# Working through a minibinder interface on a Bacillus core-binding domain

The binder covers a mostly helical surface on a core-binding (CB) domain-containing protein from the Bacillus cereus group. Aromatic and aliphatic side chains run through this patch, with aspartates and lysines around them.

Target sequence: MKLIESFVTYLMAEEKQKNTVYNYKLAIQEYASWFIDIFDKEPTALYSQNVKDYLQYLQFVKKRSAKTINVKLASLQKYNEFLIVMGVQNELVISKNMKKKIQQDYASPAQFSEKRYINFYKPL

Starting binder, 64 residues: MSIEDLSIEEAAERFVTMEIELKGKGSAEYRRYKREFASFLKQLSEEDYKRFARALRKYREKLQ

Structure prediction before any mutation:
């Protein structure tokens, strides 16, 4: 049984809006594609370290906005709940601290502007 | 030797080593490590990122 198709069925049973279901599906497909690129296999259970690595990829490599990253994190949290319902894993590995960290990193536009960055690379 | 003088695989090994050494610390050293890691990621092409991420995974698995 394909887990993503079961996830869509699960979402439709919980969620009424087709656009929301579609966006969650796309978010999980994107995570799966990233995971396959790195691990050469389909993801099954979610692990905290893999989610953290994926968020760093979205933030620093893909340079996605905080809003976009938080939408994807919400989708992963819903998927985690689904996996627990399906008996694939027993624990939530998505934490409130992951969402807070993304918002804190983006809270000051000055960190992403021309303001002086603290130089810790090589003291002279 | 600085990060910029290393191959992608050498950089991944160094970052995993630092990750292990600084694990659980909320210190200035840990925050500097995180900024260096973020800065390195920001510079990578998609192809180089895949090499780096695969190397990180391999070194993490070996050093467990």
């Amino acid at each position: 049984m394909k887990l993503i198709e079961s996830f869509v069925t699960y979402l439709m049973a919980e969620e009424k809006q087709k656009n929301t279901v579609y966006n969650y599906k796309l978010a999980i497909q994107e995570y799966a594609s990233w995971f396959i690129d790195i691990f050469d296999k389909e993801p099954t259970a979610l692990y905290s370290q893999n989610v953290k690595d994926y968020l760093q990829y979205l933030q620093f490599v893909k340079k996605r906005s905080a809003k976009t990253i938080n939408v994807k994190l919400a989708s992963l949290q819903k998927y985690n709940e689904f996996l627990i319902v399906m008996g694939v894993q027993n624990e939530l590995v998505i934490s409130k601290n992951m969402k807070k960290k993304i918002q804190q990193d983006y809270a000051s536009p000055a960190q992403f502007s021309e303001k002086r960055y603290i130089n810790f690379y090589k003291p002279l | 030797m600085s990060i910029e003088d290393l191959s992608i695989e050498e950089a991944a090994e160094r970052f995993v080593t630092m990750e292990i050494e600084l694990k659980g610390k909320g210190s200035a050293e840990y925050r500097r490590y995180k900024r260096e890691f973020a800065s390195f990621l920001k510079q990578l092409s998609e192809e180089d990122y895949k090499r780096f991420a695969r190397a990180l995974r391999k070194y993490r698995e070996k050093l467990q």

The binder's second helix lies against target Gln56, Phe60 and Val61, while its third crosses target Trp34, Ile38 and Tyr57. All structures and outcomes here come from a structure prediction model, and none has been tested experimentally. Each step makes replacements in the working design, the best binder so far, and is compared with it.

## The acidic edge and the second helix

Q: Step 1 combines Arg35Tyr, Ala38Leu and Arg60Tyr. Binder Arg35 grazes target Tyr117, Ala38 rests on target Phe60, and Arg60 forms a salt bridge with target Asp53. How does the variant fare?

A: It underperforms badly in silico and is dropped. The model cannot place it reliably, so there are no new contacts to read. Crowding at position 38 or loss of the salt bridge could be responsible.

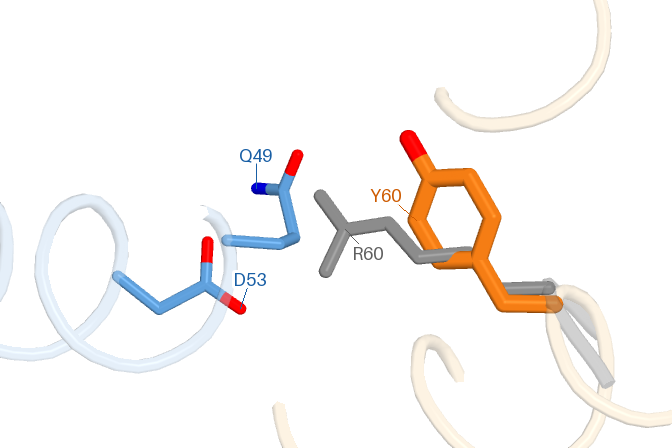
Arg60Tyr overlaid on the earlier pose near target Gln49 and Asp53, with the old side chain gray, the new one orange and target residues blue. In every panel, a dashed line is a polar contact in that particular model; the discussion ignores those that don't recur across predictions.

Q: Binder Arg54 touches target Ile38 and hydrogen-bonds to the backbone of target Asp37. Arg57 lies on target Phe39, and Arg60 pairs with target Asp53. What follows from Arg54Tyr, Arg57Phe and Arg60His in step 2?

A: Predicted binding is much weaker, and the starting design stays. No dependable pose emerges. Removing so much positive charge beside the target's aspartates is a plausible cause.

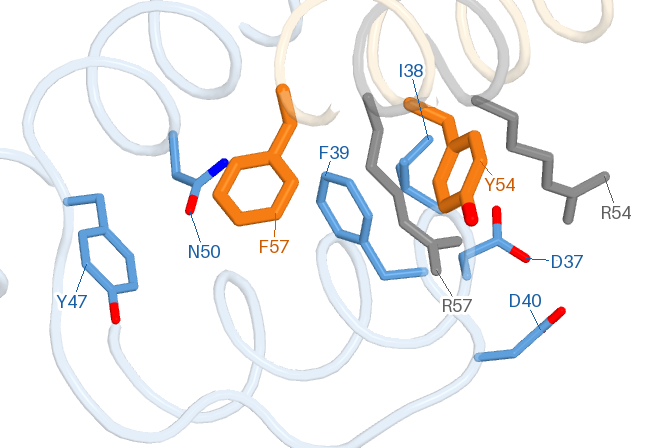
Arg54Tyr and Arg57Phe with target residues including Asp37, Ile38, Phe39 and Asp40.

Q: Step 3 makes Arg32Ser and Arg35Tyr. Binder Arg32 has no lasting partner, and Arg35 only brushes target Tyr117. What happens?

A: Predicted binding is about the same, so neither is kept. In a shifted pose, Ser32 meets target Phe120, Tyr35 hydrogen-bonds to target Gln111, and both Tyr35 and Ala38 touch target Phe112. Extra contacts on this flank appear to add little.

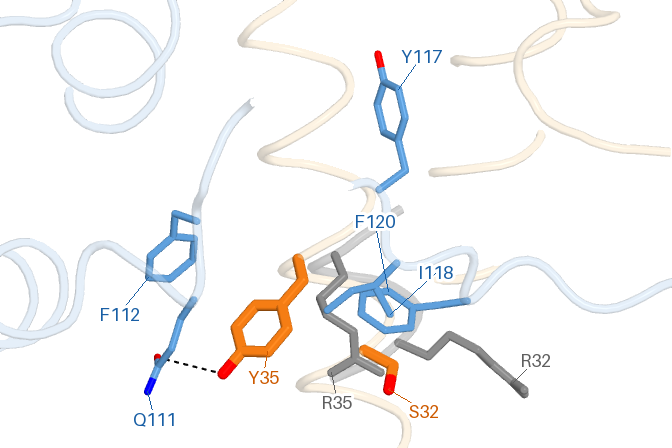
Arg35Tyr and Arg32Ser with target residues including Gln111, Phe112 and Phe120.

Q: Step 4 is Arg54Glu alone, replacing the arginine that contacts target Ile38 and the backbone of target Asp37. What does reversing the charge do?

A: The variant underperforms in silico and is set aside. The pose moves, and Glu54 still touches target Ile38 but loses the hydrogen bond and sits near target Asp40. A carboxylate cannot donate to a backbone carbonyl, and repulsion between the acids probably adds to the cost.

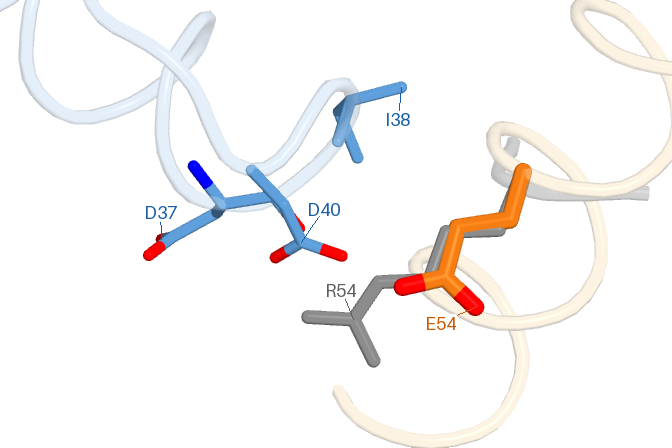
Arg54Glu beside target Asp37, Ile38 and Asp40.

## The aromatic centre and its borders

Q: Binder Lys34 lies near the like charge of target Lys101. Binder Tyr49 hydrogen-bonds to target Trp34 and leans on target Tyr57 and Val61. How do Lys34Glu and Tyr49Gly perform in step 5?

A: Predicted binding is stronger, and both enter the working design. Glu34 forms a salt bridge with target Lys101 and touches target Phe112, though it also nears target Asp105. Gly49 makes almost no contact. The binder shifts, gaining packing against target Ile38, Lys62 and Lys63 while losing contacts with target Gln56, Tyr57 and Val61. Relief of repulsion, room to settle, or both may explain the gain.

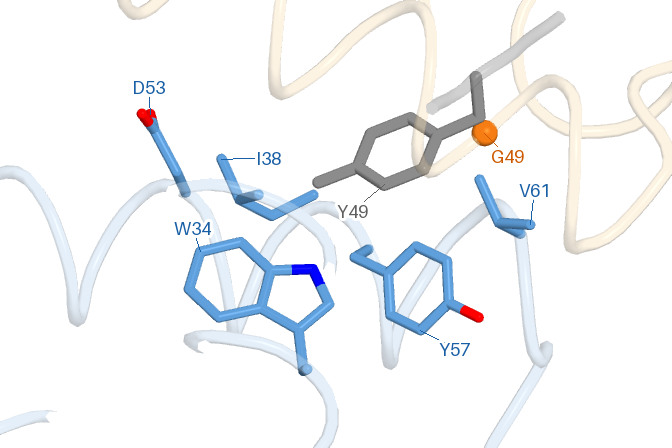
Tyr49Gly with target Trp34, Ile38, Asp53, Tyr57 and Val61.

Q: Step 6 brings Glu46Val, Arg57Tyr and Arg60His. Binder Glu46 pairs with target Lys62, Arg57 contacts target Ile38 and Phe39, and Arg60 touches target Gln49 while pairing with target Asp53. What is the result?

A: It underperforms by a wide margin in silico and is discarded. No trustworthy placement is found, perhaps because salt bridges disappear at both ends of the third helix.

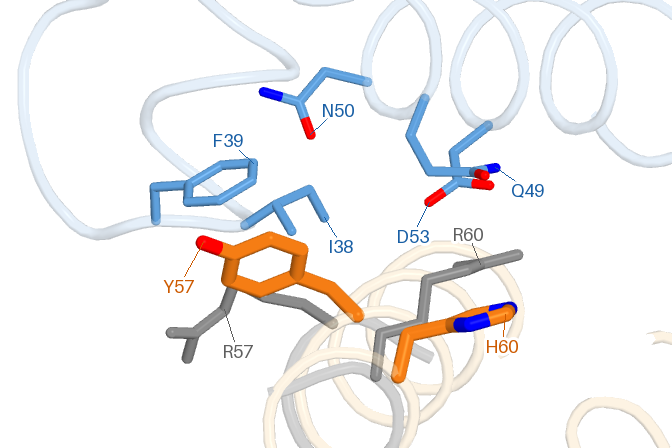
Arg57Tyr and Arg60His overlaid on the earlier pose near target Ile38, Phe39, Gln49 and Asp53.

Q: Binder Ala53 touches target Ile38. What does Ala53Phe do in step 7?

A: It outperforms the working design in silico and is carried forward. The ring reaches target Trp34, Asp53, Gln56 and Tyr57. As the pose adjusts, the second helix regains target Gln56 and Val61, while binder Glu46 loses its salt bridge. Phenylalanine probably fills space that a methyl group leaves empty, burying itself against the target's aromatic rings.

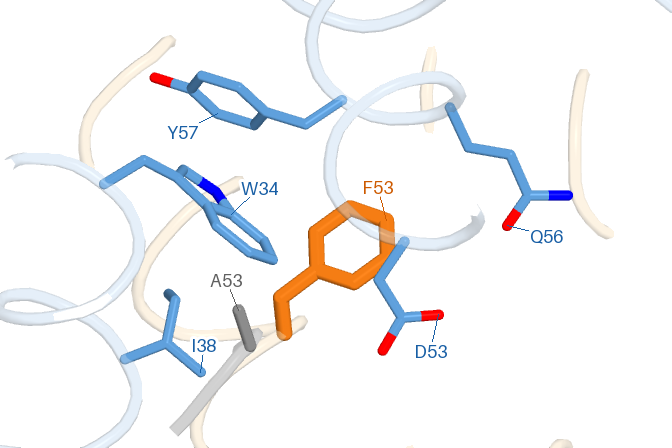
Ala53Phe among target Trp34, Ile38, Asp53, Gln56 and Tyr57.

Q: Step 8 pairs Glu36Ile with Lys50Asn. Binder Glu36 skims target Ile118, while Lys50 lies along target Tyr57 and forms a salt bridge with target Asp37. Which way does the prediction go?

A: Predicted binding is weaker, and the pair is dropped. Ile36 meets target Phe120 and Asn50 hydrogen-bonds to target Tyr57, but binder Phe53 loses target Trp34. Losing lysine's reach and charge may be the cause, even though binder Glu46 and Arg54 pick up salt bridges.

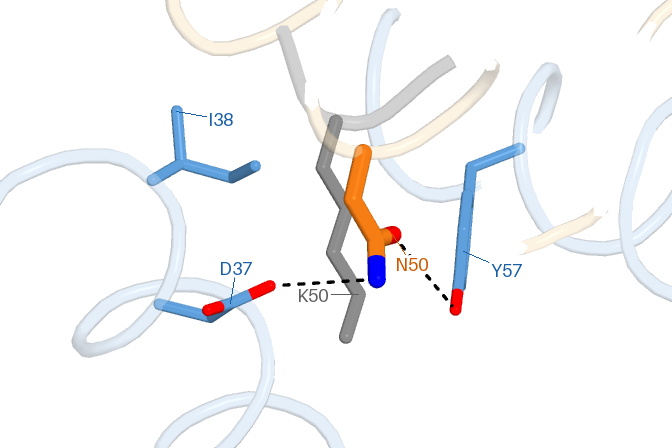
Lys50Asn beside target Asp37, Ile38 and Tyr57.

## The outer flank

Q: Binder Arg14 rests on target Phe120, Phe37 rests on target Gln56, and Ser39 has no regular contact. What comes of Arg14Tyr, Phe37Lys and Ser39Asn in step 9?

A: The variant outperforms in silico and becomes the working design. Lys37 keeps the packing against target Gln56 and adds a hydrogen bond. Tyr14 has no stable partner, and Asn39 just reaches target Ser113. The pose shifts, bringing binder Phe53 onto target Ile38. Lysine may suit a polar amide better than phenylalanine does, but its contribution is not isolated.

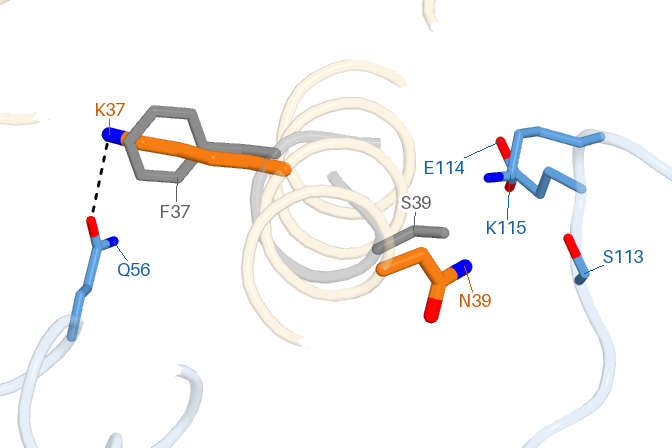
Ser39Asn and Phe37Lys with target Gln56, Ser113, Glu114 and Lys115.

Q: Step 10 makes Glu4Gln and Arg35Glu. Binder Glu4, in a loop, grazes target Lys115, and Arg35 now holds no steady contact. What is the effect?

A: The variant performs about equally in silico and is not adopted. Gln4 has no lasting contact, and Glu35 touches target Ala110. Both positions seem too peripheral for their charge to matter much.

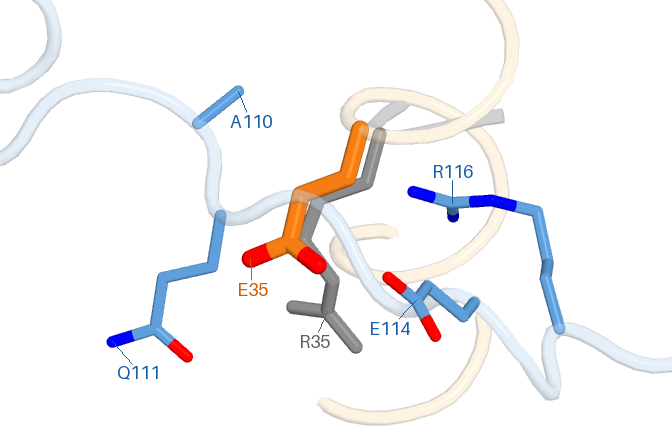
Arg35Glu near target Ala110, Gln111, Glu114 and Arg116.

## The pocket beside target Trp34 and Tyr57

Q: Binder Phe53 now sits among target Trp34, Ile38, Asp53, Gln56 and Tyr57. How does Phe53Tyr compare in step 11?

A: Predicted binding hardly changes, and phenylalanine stays. Tyr53 has the same neighbours, with a hydrogen bond to target Gln56. That bond may only repay the cost of taking the hydroxyl out of water.

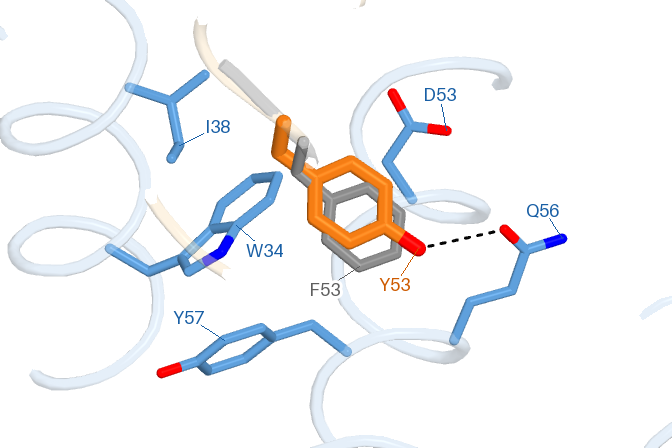
Phe53Tyr among target Trp34, Ile38, Asp53, Gln56 and Tyr57.

Q: Step 12 puts Phe53Trp in the same pocket and adds Lys42Arg. Binder Lys42 lies on target Phe60 and has a backbone hydrogen bond with target Lys63. How does this pair do?

A: It underperforms in silico and is left behind. Arg42 keeps lysine's contacts, whereas Trp53 trades target Trp34 for target Val61. The pose shifts, separating binder Leu41 from target Val61 and binder Lys50 from target Tyr57. The larger ring is the likelier cause, though arginine cannot be excluded.

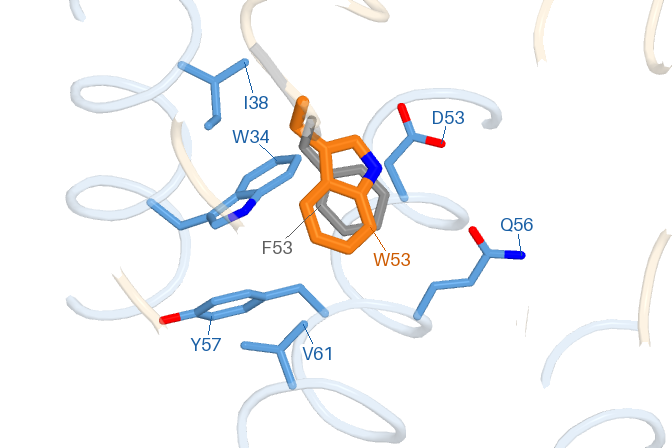
Phe53Trp with target residues including Trp34, Tyr57 and Val61.

Q: Step 13 combines Glu34Lys, Gly49Tyr and Phe53Met. By now binder Glu34 only brushes target Lys101, Gly49 skims target Tyr57 and Val61, and Phe53 occupies the pocket. What happens?

A: Predicted binding is weaker, so the working design stands. Tyr49 recovers its hydrogen bond to target Trp34 and its packing, but Lys34 again faces target Lys101, and Met53 reaches only target Ile38 and Asp53. Renewed repulsion and a less completely filled pocket could both contribute.

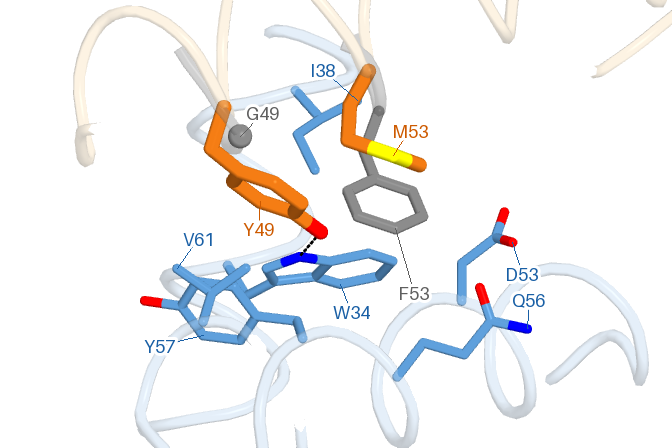
Phe53Met and Gly49Tyr with target residues including Trp34, Ile38, Asp53 and Tyr57.

## Across the face of the two helices

Q: Binder Arg35 has no consistent partner, and Glu46 rests against target Lys62. What do Arg35Asn and Glu46Phe do in step 14?

A: The result is level in silico, and neither is retained. Asn35 touches target Ala110. Phe46 lies against target Val61 and Lys62 and has a backbone hydrogen bond with target Tyr57, while binder Phe53 loses target Ile38. Position 46 apparently does not need its charge here.

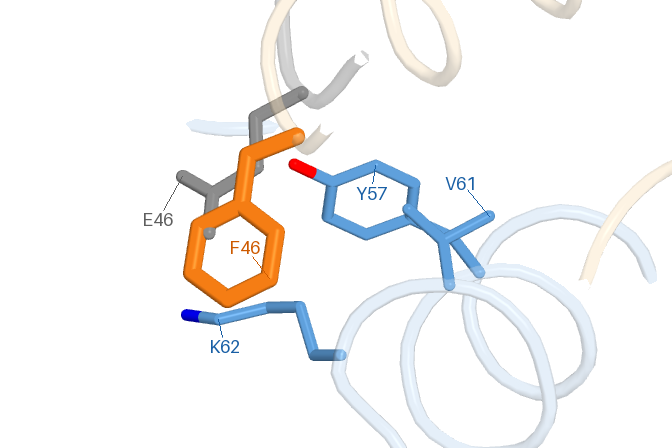
Glu46Phe beside target Tyr57, Val61 and Lys62.

Q: Step 15 makes Gly49Ser and Arg57Pro. Binder Gly49 scarcely meets the target, while Arg57 hydrogen-bonds to the backbone of target Ile38, lies on target Phe39 and pairs with target Asp40. How does the variant compare?

A: Predicted binding is about the same, and the working design is unchanged. Ser49 touches target Val61, Pro57 keeps only target Phe39, and binder Glu46 moves from target Lys62 to target Tyr57. The contacts do not clearly explain why losing arginine's polar bonds and putting proline in a helix costs so little.

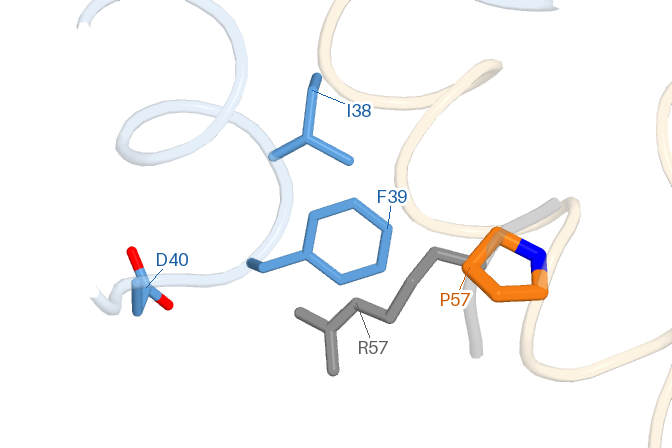
Arg57Pro beside target Ile38, Phe39 and Asp40.

Q: Binder Ala38 sits against target Phe60, and Phe53 against target Trp34, Tyr57 and their neighbours. What follows from Ala38Trp and Phe53Lys in step 16?

A: Predicted binding is far weaker, and the variant is rejected. The model finds no convincing arrangement. Tryptophan may collide with target Phe60, and lysine may bury a charge in a largely nonpolar pocket.

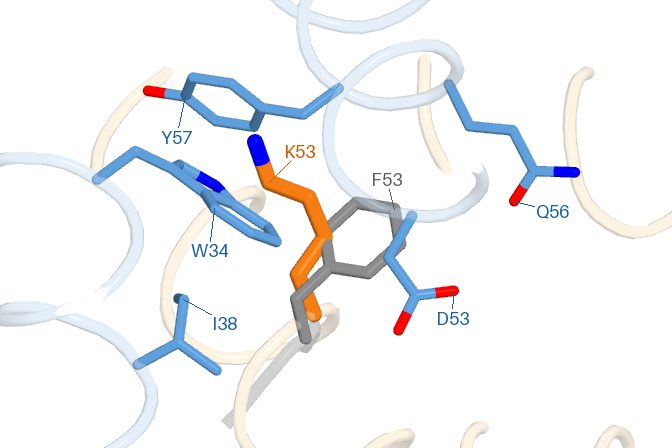
Phe53Lys overlaid on the earlier pose among target Trp34, Ile38, Asp53, Gln56 and Tyr57.

## The whole interface

The best design is the one from step 9, which far outperforms the start in silico and has a confidently predicted interface. It carries Arg14Tyr, Lys34Glu, Phe37Lys, Ser39Asn, Tyr49Gly and Ala53Phe.

Final sequence: MSIEDLSIEEAAEYFVTMEIELKGKGSAEYRRYEREKANFLKQLSEEDGKRFFRALRKYREKLQ

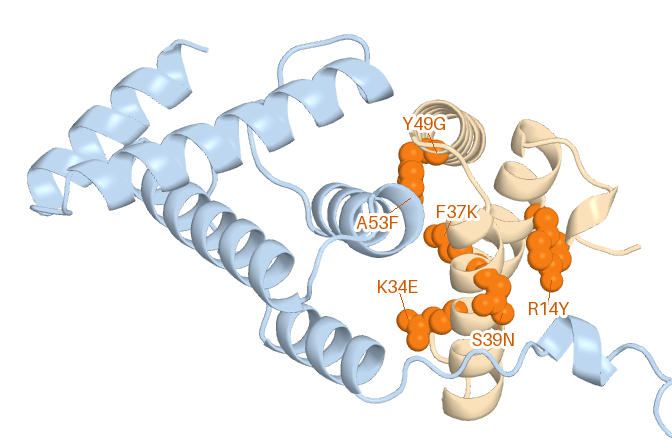
The final complex, with the target pale blue, the binder pale orange and side chains that differ from the start as orange spheres.

The predictions favor phenylalanine or tyrosine at binder position 53, against target Trp34, Ile38 and Tyr57, with a small residue nearby at 49. Variants with tryptophan, methionine or lysine at 53 fare worse, although each carries other replacements.

Around that ring, they favor long, positive side chains facing the target's acids: binder Lys50 and Arg54 by target Asp37, and Arg60 by target Asp53. Every variant lacking Arg60 loses a reliable pose, though that residue is never replaced alone. Binder positions 35, 46 and 57 are more tolerant.

On the second helix, the favored arrangement has binder Ala38, Leu41 and Lys42 around target Phe60, with Lys37 donating a hydrogen bond to target Gln56. The predictions argue against an acid at binder position 54 and, more tentatively, against bulk at 38 or a positive charge at 34.